# Shaping a nanobody against a DUF2635 domain-containing protein

The nanobody covers a surface of this Enterobacteriaceae protein made of a proline-glycine-methionine loop, the end of a helix and the strand that follows. The site offers small hydrophobic patches, exposed backbone and acidic side chains. All structures and outcomes here are computed predictions, and real binding may differ.

Target sequence: MNKMKVKAAPGMKFPMEDNARKYITTEAVIVENTAYYRRAVQDGDLILVAEEPETAEQDTGPEKAKVKKEKQVGSDE

Starting nanobody: QWQLVESGGGLVQAGGSLRLSCTASGFTSPILLMGWYRQTAGNEREWVAFIKRNGVAFYADSVKGRFTISRDNAKNTVYLQMNSLKPEDTAVYYCAALARIPGAGWGKQEMYWGQGTPVTVSS

In silico complex, binder last:
């Protein structure tokens, strides 16, 4: 809930909130769900990683599977 | 219903040029990035270029200096100008759009794909 998994889009890197000398790259990392990172996701600078890889590609509405890792994932809605 | 409609593929000699285009329509959620991937037989899709809504472009190392991505916001269209083409550029080129999933929770995004347009570069 207080954390989310994000990665940078291909070809980009995005500075970490608490250490601007460290960057989020195309490898996904877990960060605190702060306004800093939420703005980056809204702007397309970061990609919110899907909670379950197998739930992609259907435009059937908000009815996503709730099977997810128990490791603090805040993107199951 | 959303669509990504590609055009501009074909057969060209090495050293030649092609211009691909992709028009997006029917998206009910914001498109965050648009761009291109390509795929050769037996391999995974390879990222080629993306462009943000603000016009900032990013390229794979293999195409830098030869390919240029641009966008026309009024037409919701992106273009890929491919110059100095090589036989290794032969692939099916897919338009890609990163957009939010309609009706899903906050921040959920997905890559949406066109049908692909084949490009063959003969030597």
């Amino acid at each position: 809930m207080n954390k989310m998994k994000v990665k940078a889009a291909p070809g980009m890197k995005f500075p970490m909130e608490d250490n601007a000398r460290k960057y989020i790259t195309t490898e996904a990392v877990i960060v605190e769900n702060t306004a800093y990172y939420r703005r980056a996701v809204q702007d397309g600078d970061l990609i919110l990683v899907a909670e379950e890889p197998e739930t992609a590609e259907q435009d059937t509405g908000p009815e996503k599977a709730k099977v997810k890792k128990e490791k603090q994932v805040g993107s199951d809605e | 219903q959303w669509q990504l409609v590609e055009s501009g593929g074909g057969l060209v000699q090495a050293g030649g040029s092609l211009r691909l285009s992709c028009t997006a329509s029917g998206f009910t959620s914001p498109i965050l990035l648009m761009g291109w991937y390509r795929q050769t037989a037996g391999n995974e899709r390879e990222w080629v270029a993306f462009i943000k809504r603000n016009g900032v472009a990013f390229y794979a190392d293999s195409v830098k200096g030869r390919f240029t991505i641009s966008r026309d916001n009024a037409k919701n269209t992106v273009y890929l100008q491919m110059n100095s083409l090589k036989p290794e550029d032969t692939a099916v080129y897919y338009c890609a759009a990163l957009a939010r999933i309609p009706g899903a929770g906050w921040g959920k995004q997905e890559m949406y794909w066109g049908q692909g347009t084949p490009v063959t570069v003969s030597s």

Numbering is sequential along each chain, and residues belong to the binder unless labelled as the target's. Initially, framework Trp47 and CDR2 residues Phe50 and Phe58 cover the target's Pro10 to Met12 loop, while Lys52 pairs with target Asp45. CDR1 touches target Gly44, and CDR3 spans the helix and strand.

Each step mutates the parent, the best design so far, and is compared with it. Mutations carry forward only where stated.

## Step 1: Trp106Ser + Gln109Leu

The predicted effect is negative. In the parent's CDR3, Trp106 rests against target Met4, Arg38 and Val41, and Gln109 hydrogen bonds to the target backbone at Val41 and Leu48. Serine lacks the ring and leucine the amide, so either loss could matter. The variant cannot be placed reliably.

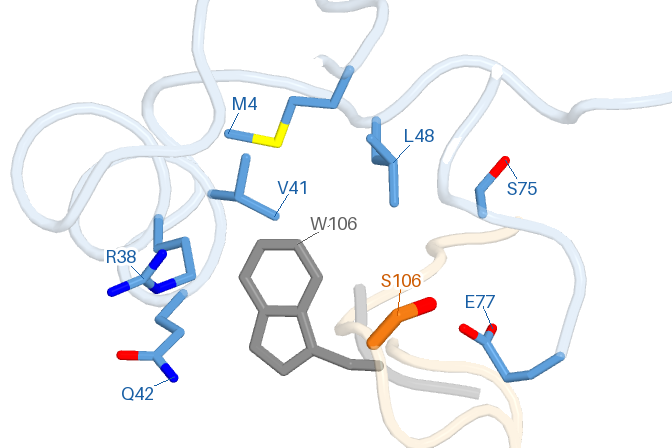
Trp106Ser near target Met4, Arg38 and Val41, with the old side chain gray, the new one orange and target residues blue. Throughout, dashed lines are the polar contacts of just the one model drawn; some don't hold up in repeat predictions, and the text doesn't count them.

## Step 2: Leu98Glu + Gly105Arg + Trp106Tyr

Predicted affinity decreases. A charge replaces the CDR3 leucine lying against target Ile47, the ring at 106 shrinks, and arginine replaces a glycine with no lasting contact. Poorer hydrophobic packing is plausible, though the new arrangement is uncertain.

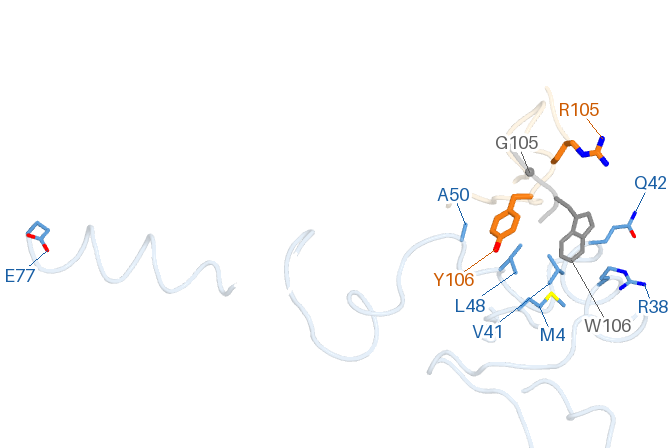
Trp106Tyr and Gly105Arg with target Met4, Arg38 and Val41.

## Step 3: Gly107Met + Gln109Ile

This pair is predicted to be harmful. Gly107 only grazes target Val41 and Leu48, but methionine may restrict the loop, and isoleucine cannot reproduce glutamine's side-chain hydrogen bonds. No dependable binding geometry emerges.

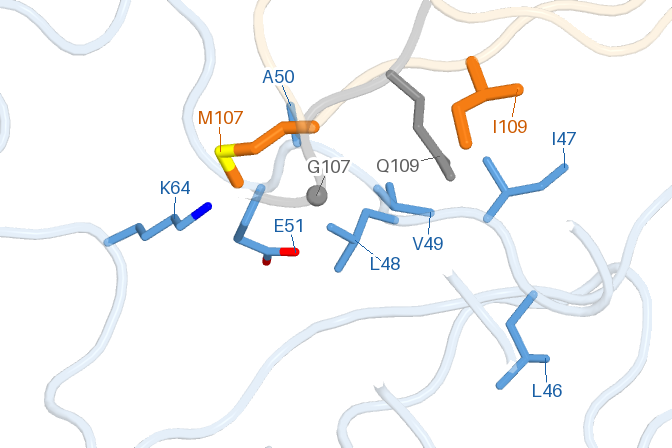
Gln109Ile and Gly107Met beside target Leu46, Ile47 and Leu48.

## Step 4: Ala104Ser + Lys108Ala

The mutations are predicted to be harmless, though not helpful. Position 104 stays off the target. Ala108 gives up lysine's salt bridge to target Glu51 and just brushes target Leu48 as the binder shifts, so this parent apparently tolerates losing the bridge.

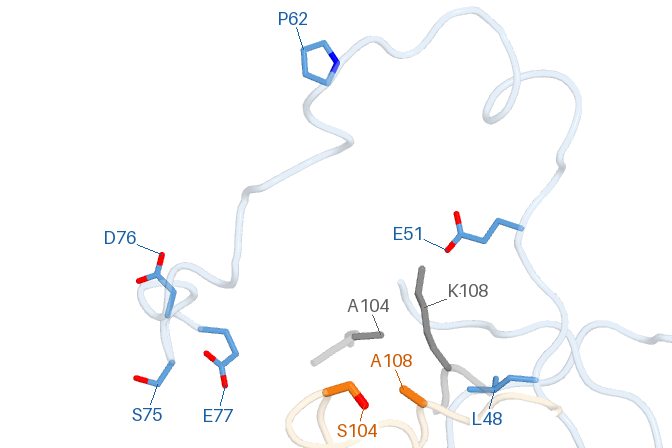
Lys108Ala and Ala104Ser with target Leu48 and Glu51.

## Step 5: Phe58Arg + Ala104Ser

Predicted affinity increases, and both mutations carry forward. Where phenylalanine meets target Met12, arginine's long chain also reaches target Gly11. The binder shifts, bringing Leu32 against target Asp43 and Lys52 against target Met12, while the Trp106 backbone bonds to target Gln42. Ser104 again makes no steady contact, suggesting position 58 as the likelier cause.

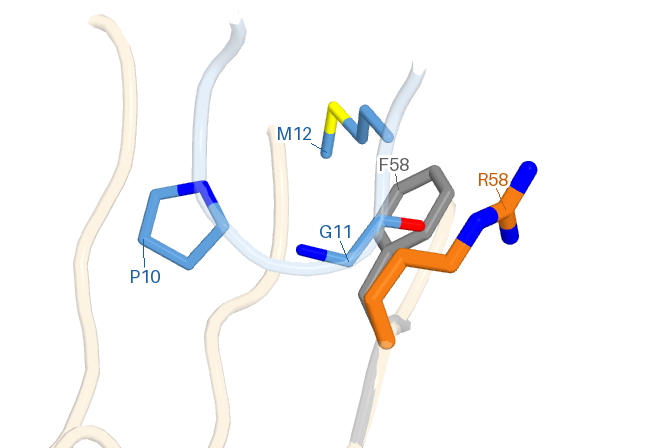
Phe58Arg beside target Pro10, Gly11 and Met12.

## Step 6: Leu33Gly + Glu110Arg

These changes are predicted to diminish binding. Leu33 in CDR1 only skims the target, and neither new residue engages it. The effect may be indirect: the binder moves, Trp106 loses a hydrogen bond to target Glu51, and Gln109 loses its packing against target Leu48.

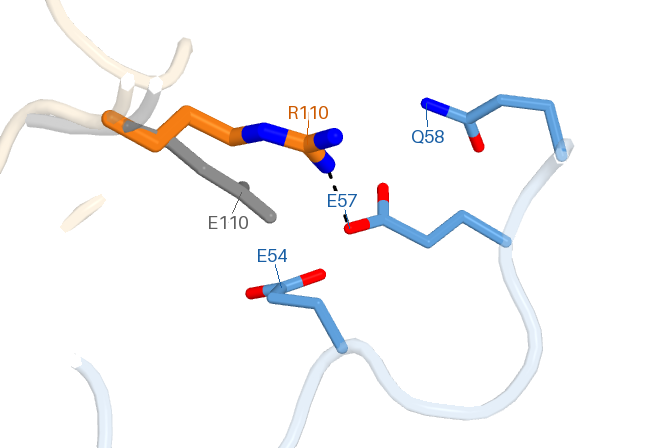
Glu110Arg with target Glu54, Glu57 and Gln58.

## Step 7: Trp106His + Gln109Ile

Predicted affinity decreases sharply. The parent's tryptophan spans target Met4, Arg38, Val41, Gln42 and Leu48, while Gln109 bonds to the target backbone at Val41, Leu46 and Leu48. A smaller ring and a nonpolar side chain probably weaken both anchors, and the binder's position becomes uncertain.

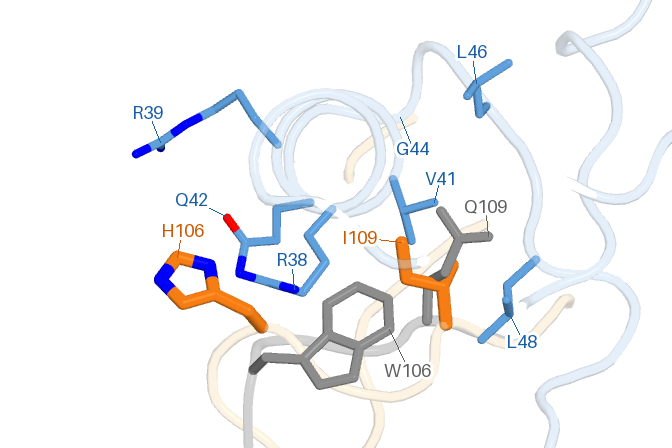
Trp106His and Gln109Ile near target Arg38, Val41 and Leu46.

## Step 8: Arg58Tyr + Arg100Thr

The predicted effect is strongly negative. Tyr58 keeps target Met12 but loses target Gly11. In CDR3, Arg100 lies against target Gln42 and bonds to its backbone, which threonine seems too short to reach. Trp106 and Lys108 also lose their polar links to target Glu51.

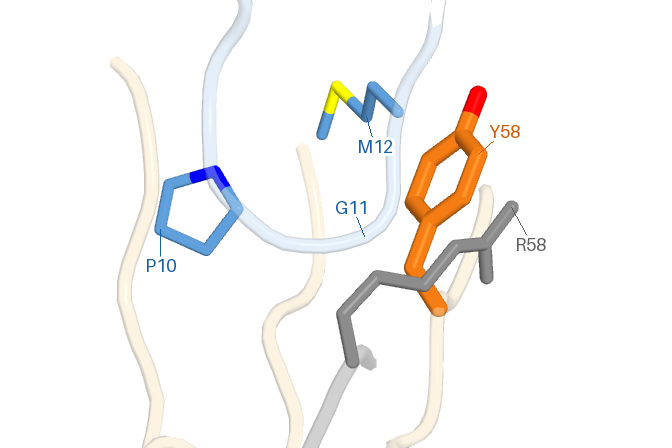
Arg58Tyr beside target Gly11 and Met12.

## Step 9: Leu32Tyr + Phe50Tyr + Gly107Asp

The trio is predicted to be very harmful. Leu32 fits against target Gln42 to Gly44, and Phe50 against target Pro10. Tyrosines may crowd these contacts, and aspartate may strain the turn at 107, but there is no trustworthy structure to tell which.

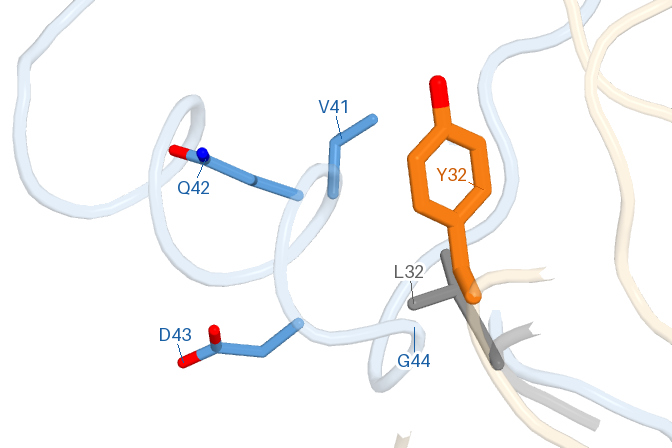
Leu32Tyr near target Gln42, Asp43 and Gly44.

## Step 10: Gly105Ser + Gln109Asn + Met111Glu

This set is predicted to boost binding and joins the parent. Asn109 keeps glutamine's bonds to the target backbone with a shorter amide. Glu111 settles against target Ile47, which methionine only grazes, and Leu98 gains target Gly44. Ser105 has no steady contact. Closer seating of CDR3 may outweigh the contacts shed at 52, 106 and 109.

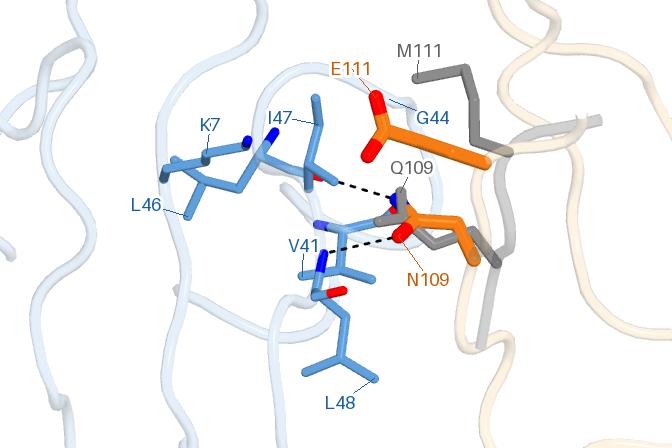
Gln109Asn and Met111Glu with target Lys7, Val41, Ile47 and Leu48.

## Step 11: Leu33Gly + Arg58Thr

Predicted affinity increases greatly, and both mutations are kept. Arg58 in this parent touches only target Gly11. Threonine, with its hydroxyl and methyl groups, bonds to the backbone of target Pro10 and lies against target Gly11 and Met12. Lys52 regains target Met12, while Gly33 gives up only marginal contacts. The new bond may help, but neither mutation is tested alone.

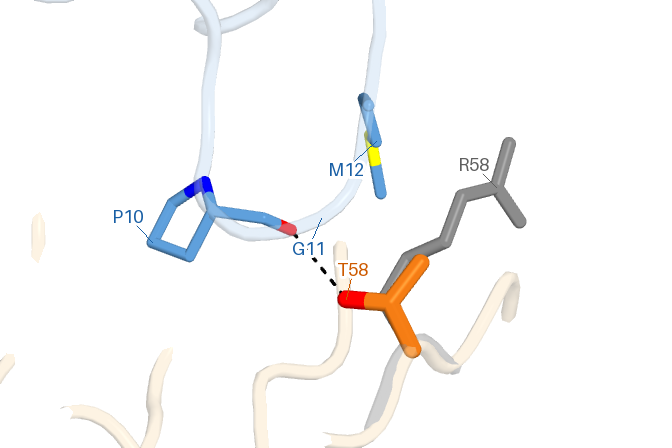
Arg58Thr beside target Pro10, Gly11 and Met12.

## Step 12: Lys108Gly + Glu110Phe

Here the predicted effect is negative. Lys108 lies along target Leu48 and pairs with target Glu51. Glycine keeps only glancing contacts, Phe110 finds no partner, and the binder shifts. Given step 4, lysine's value may depend on the parent, or glycine may loosen the loop.

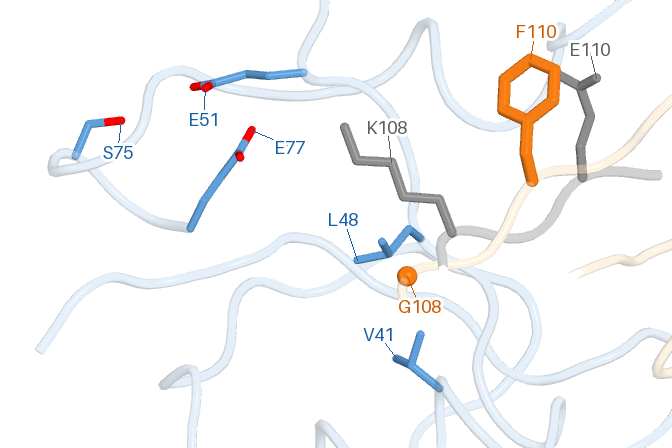
Lys108Gly and Glu110Phe with target Val41, Leu48 and Glu51.

## Step 13: Leu98Ala + Gly107Arg + Glu111Lys

The combination is predicted to diminish binding severely. Alanine is probably too small to cover target Gly44 and Ile47 as Leu98 does. Arginine adds bulk near the target helix, and Lys111 reverses a charge beside target Ile47. How this variant would sit is unresolved.

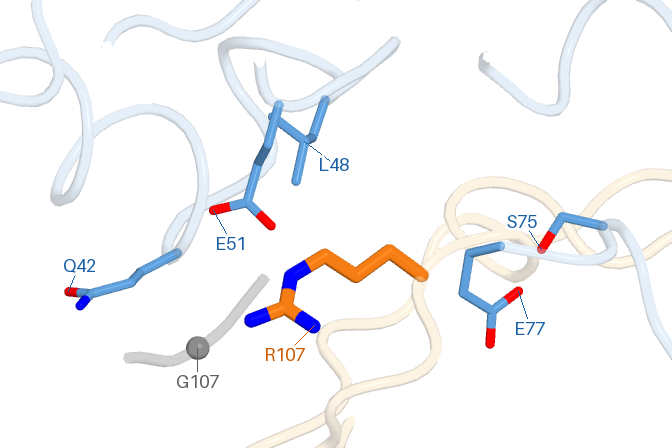
Gly107Arg near target Gln42, Leu48 and Glu51.

## Step 14: Lys108Tyr + Asn109Ala + Glu111Asn

Predicted affinity decreases steeply. Tyr108 trades the salt bridge for packing along target Leu48 to Ala50, Ala109 loses the bonds to the target backbone, and Asn111 leaves target Ile47. The binder shifts, and the new aromatic contact apparently cannot compensate.

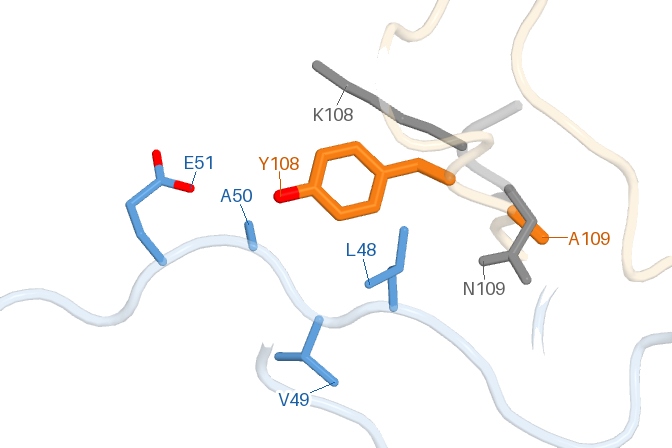
Lys108Tyr and Asn109Ala along target Leu48 to Glu51.

## Step 15: Leu32Asn + Thr58Ala + Glu110Arg

These mutations are predicted to be very harmful. Asn32 gains a bond to the backbone of target Gln42, but Arg100 loses its own as the binder moves. Ala58 retains packing without the bond to target Pro10, and Arg110 stays unengaged. The new polar contact may merely replace an existing one.

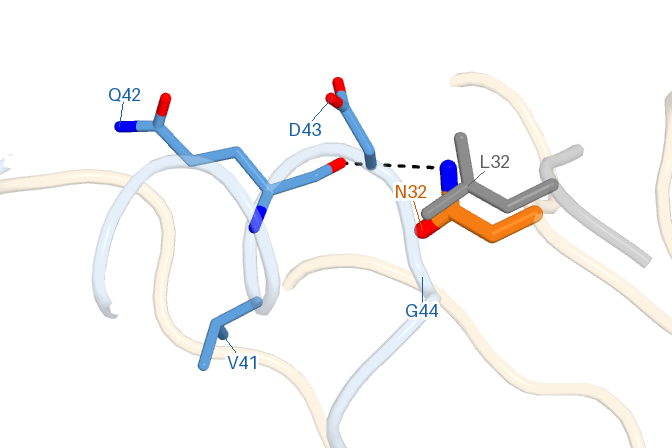
Leu32Asn near target Gln42, Asp43 and Gly44.

## Step 16: Arg100Glu + Lys108Ser

A large negative effect is predicted. Glutamate cannot donate arginine's hydrogen bond to target Gln42, and serine loses the salt bridge to target Glu51. Removing positive charge probably suits this acidic surface poorly, even though Glu111 now pairs with target Lys7.

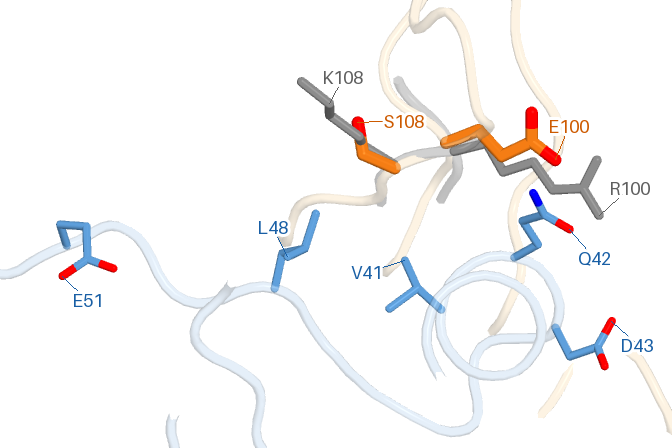
Lys108Ser and Arg100Glu with target Gln42, Asp43 and Glu51.

## Step 17: Ile101Pro + Lys108Ala + Glu110Tyr

Binding is predicted to diminish greatly. Tyr110 reaches target Ala50, but Ala108 disengages and Trp106 loses its hold on target Val41 and Gln42. Position 101 has no steady contact before or after, yet proline could reshape CDR3 by constraining its backbone.

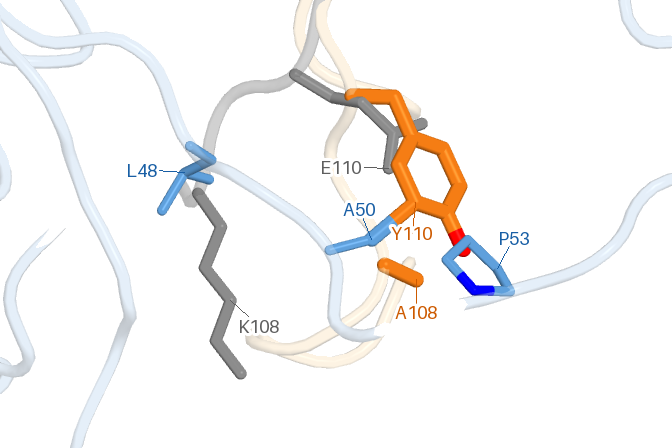
Lys108Ala and Glu110Tyr with target Leu48, Ala50 and Pro53.

## Step 18: Thr58Arg + Lys108Gly + Glu110Lys

Predicted affinity decreases. Arg58 preserves packing but drops the bond to target Pro10, Gly108 loses target Glu51, and Lys110 finds no partner. A new salt bridge from Glu111 to target Lys7 seems insufficient to offset these losses.

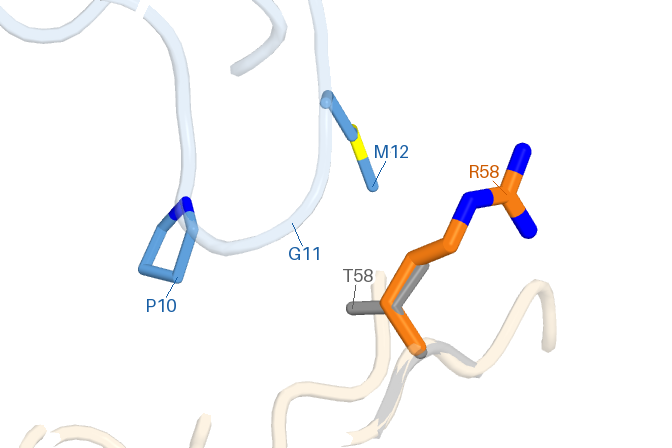
Thr58Arg beside target Pro10, Gly11 and Met12.

## Step 19: Thr58Phe + Glu110Met

The predicted effect is neutral, and the parent stays. Phe58 covers target Gly11 and Met12 without threonine's hydrogen bond, Met110 remains off the target, and Phe50 loses target Met12. The contacts do not explain this tolerance, which suggests the bond is dispensable.

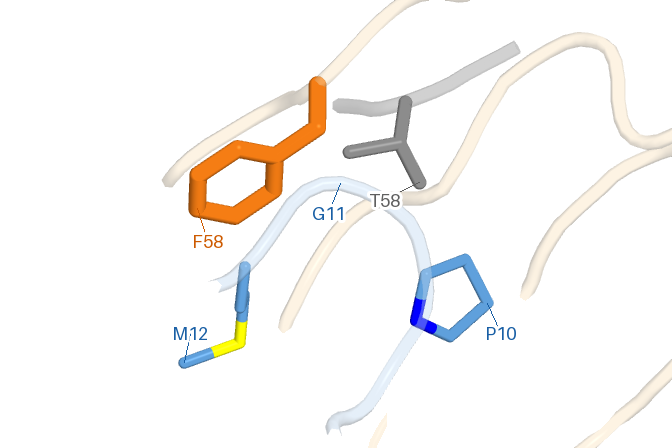
Thr58Phe beside target Pro10, Gly11 and Met12.

## The resulting design

The best design comes from step 11 and carries Leu33Gly + Phe58Thr + Ala104Ser + Gly105Ser + Gln109Asn + Met111Glu. Its predicted binding is far better than at the start, and its interface is modelled with confidence.

Final nanobody: QWQLVESGGGLVQAGGSLRLSCTASGFTSPILGMGWYRQTAGNEREWVAFIKRNGVATYADSVKGRFTISRDNAKNTVYLQMNSLKPEDTAVYYCAALARIPGSSWGKNEEYWGQGTPVTVSS

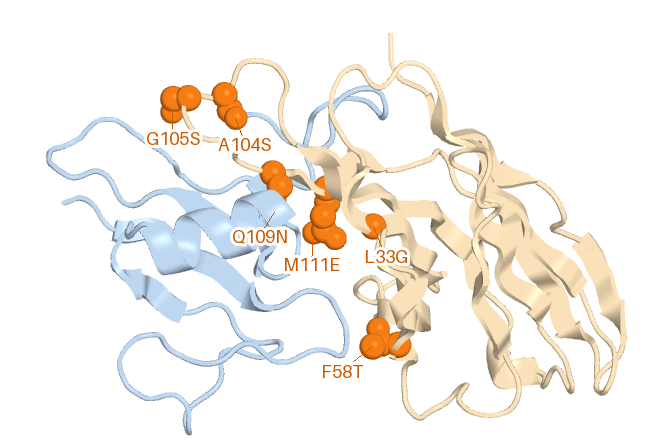
The final complex, with the target pale blue, the binder pale orange and side chains that differ from the start as orange spheres.

## What this target wants from a binder

The predictions favor a CDR3 that combines hydrophobic packing with hydrogen bonds to the target backbone. That means tryptophan at 106 against the target helix, leucine at 98 on target Ile47, an amide at 109 for target Val41, Leu46 and Leu48, and arginine at 100 reaching target Gln42. Later designs also favor Lys108 opposite target Glu51, with Glu111 alongside target Ile47.

Elsewhere, the favored arrangement keeps aromatic Trp47 and Phe50 on target Pro10, Lys52 paired with target Asp45, and Leu32 at the end of the target helix. Position 58 should cover target Gly11 and Met12, as threonine does and phenylalanine can.

The predictions argue against shrinking Trp106, removing the amide at 109, replacing Gly107 with larger residues, or losing Arg100. Because every step changes several residues, each single-position preference remains an inference.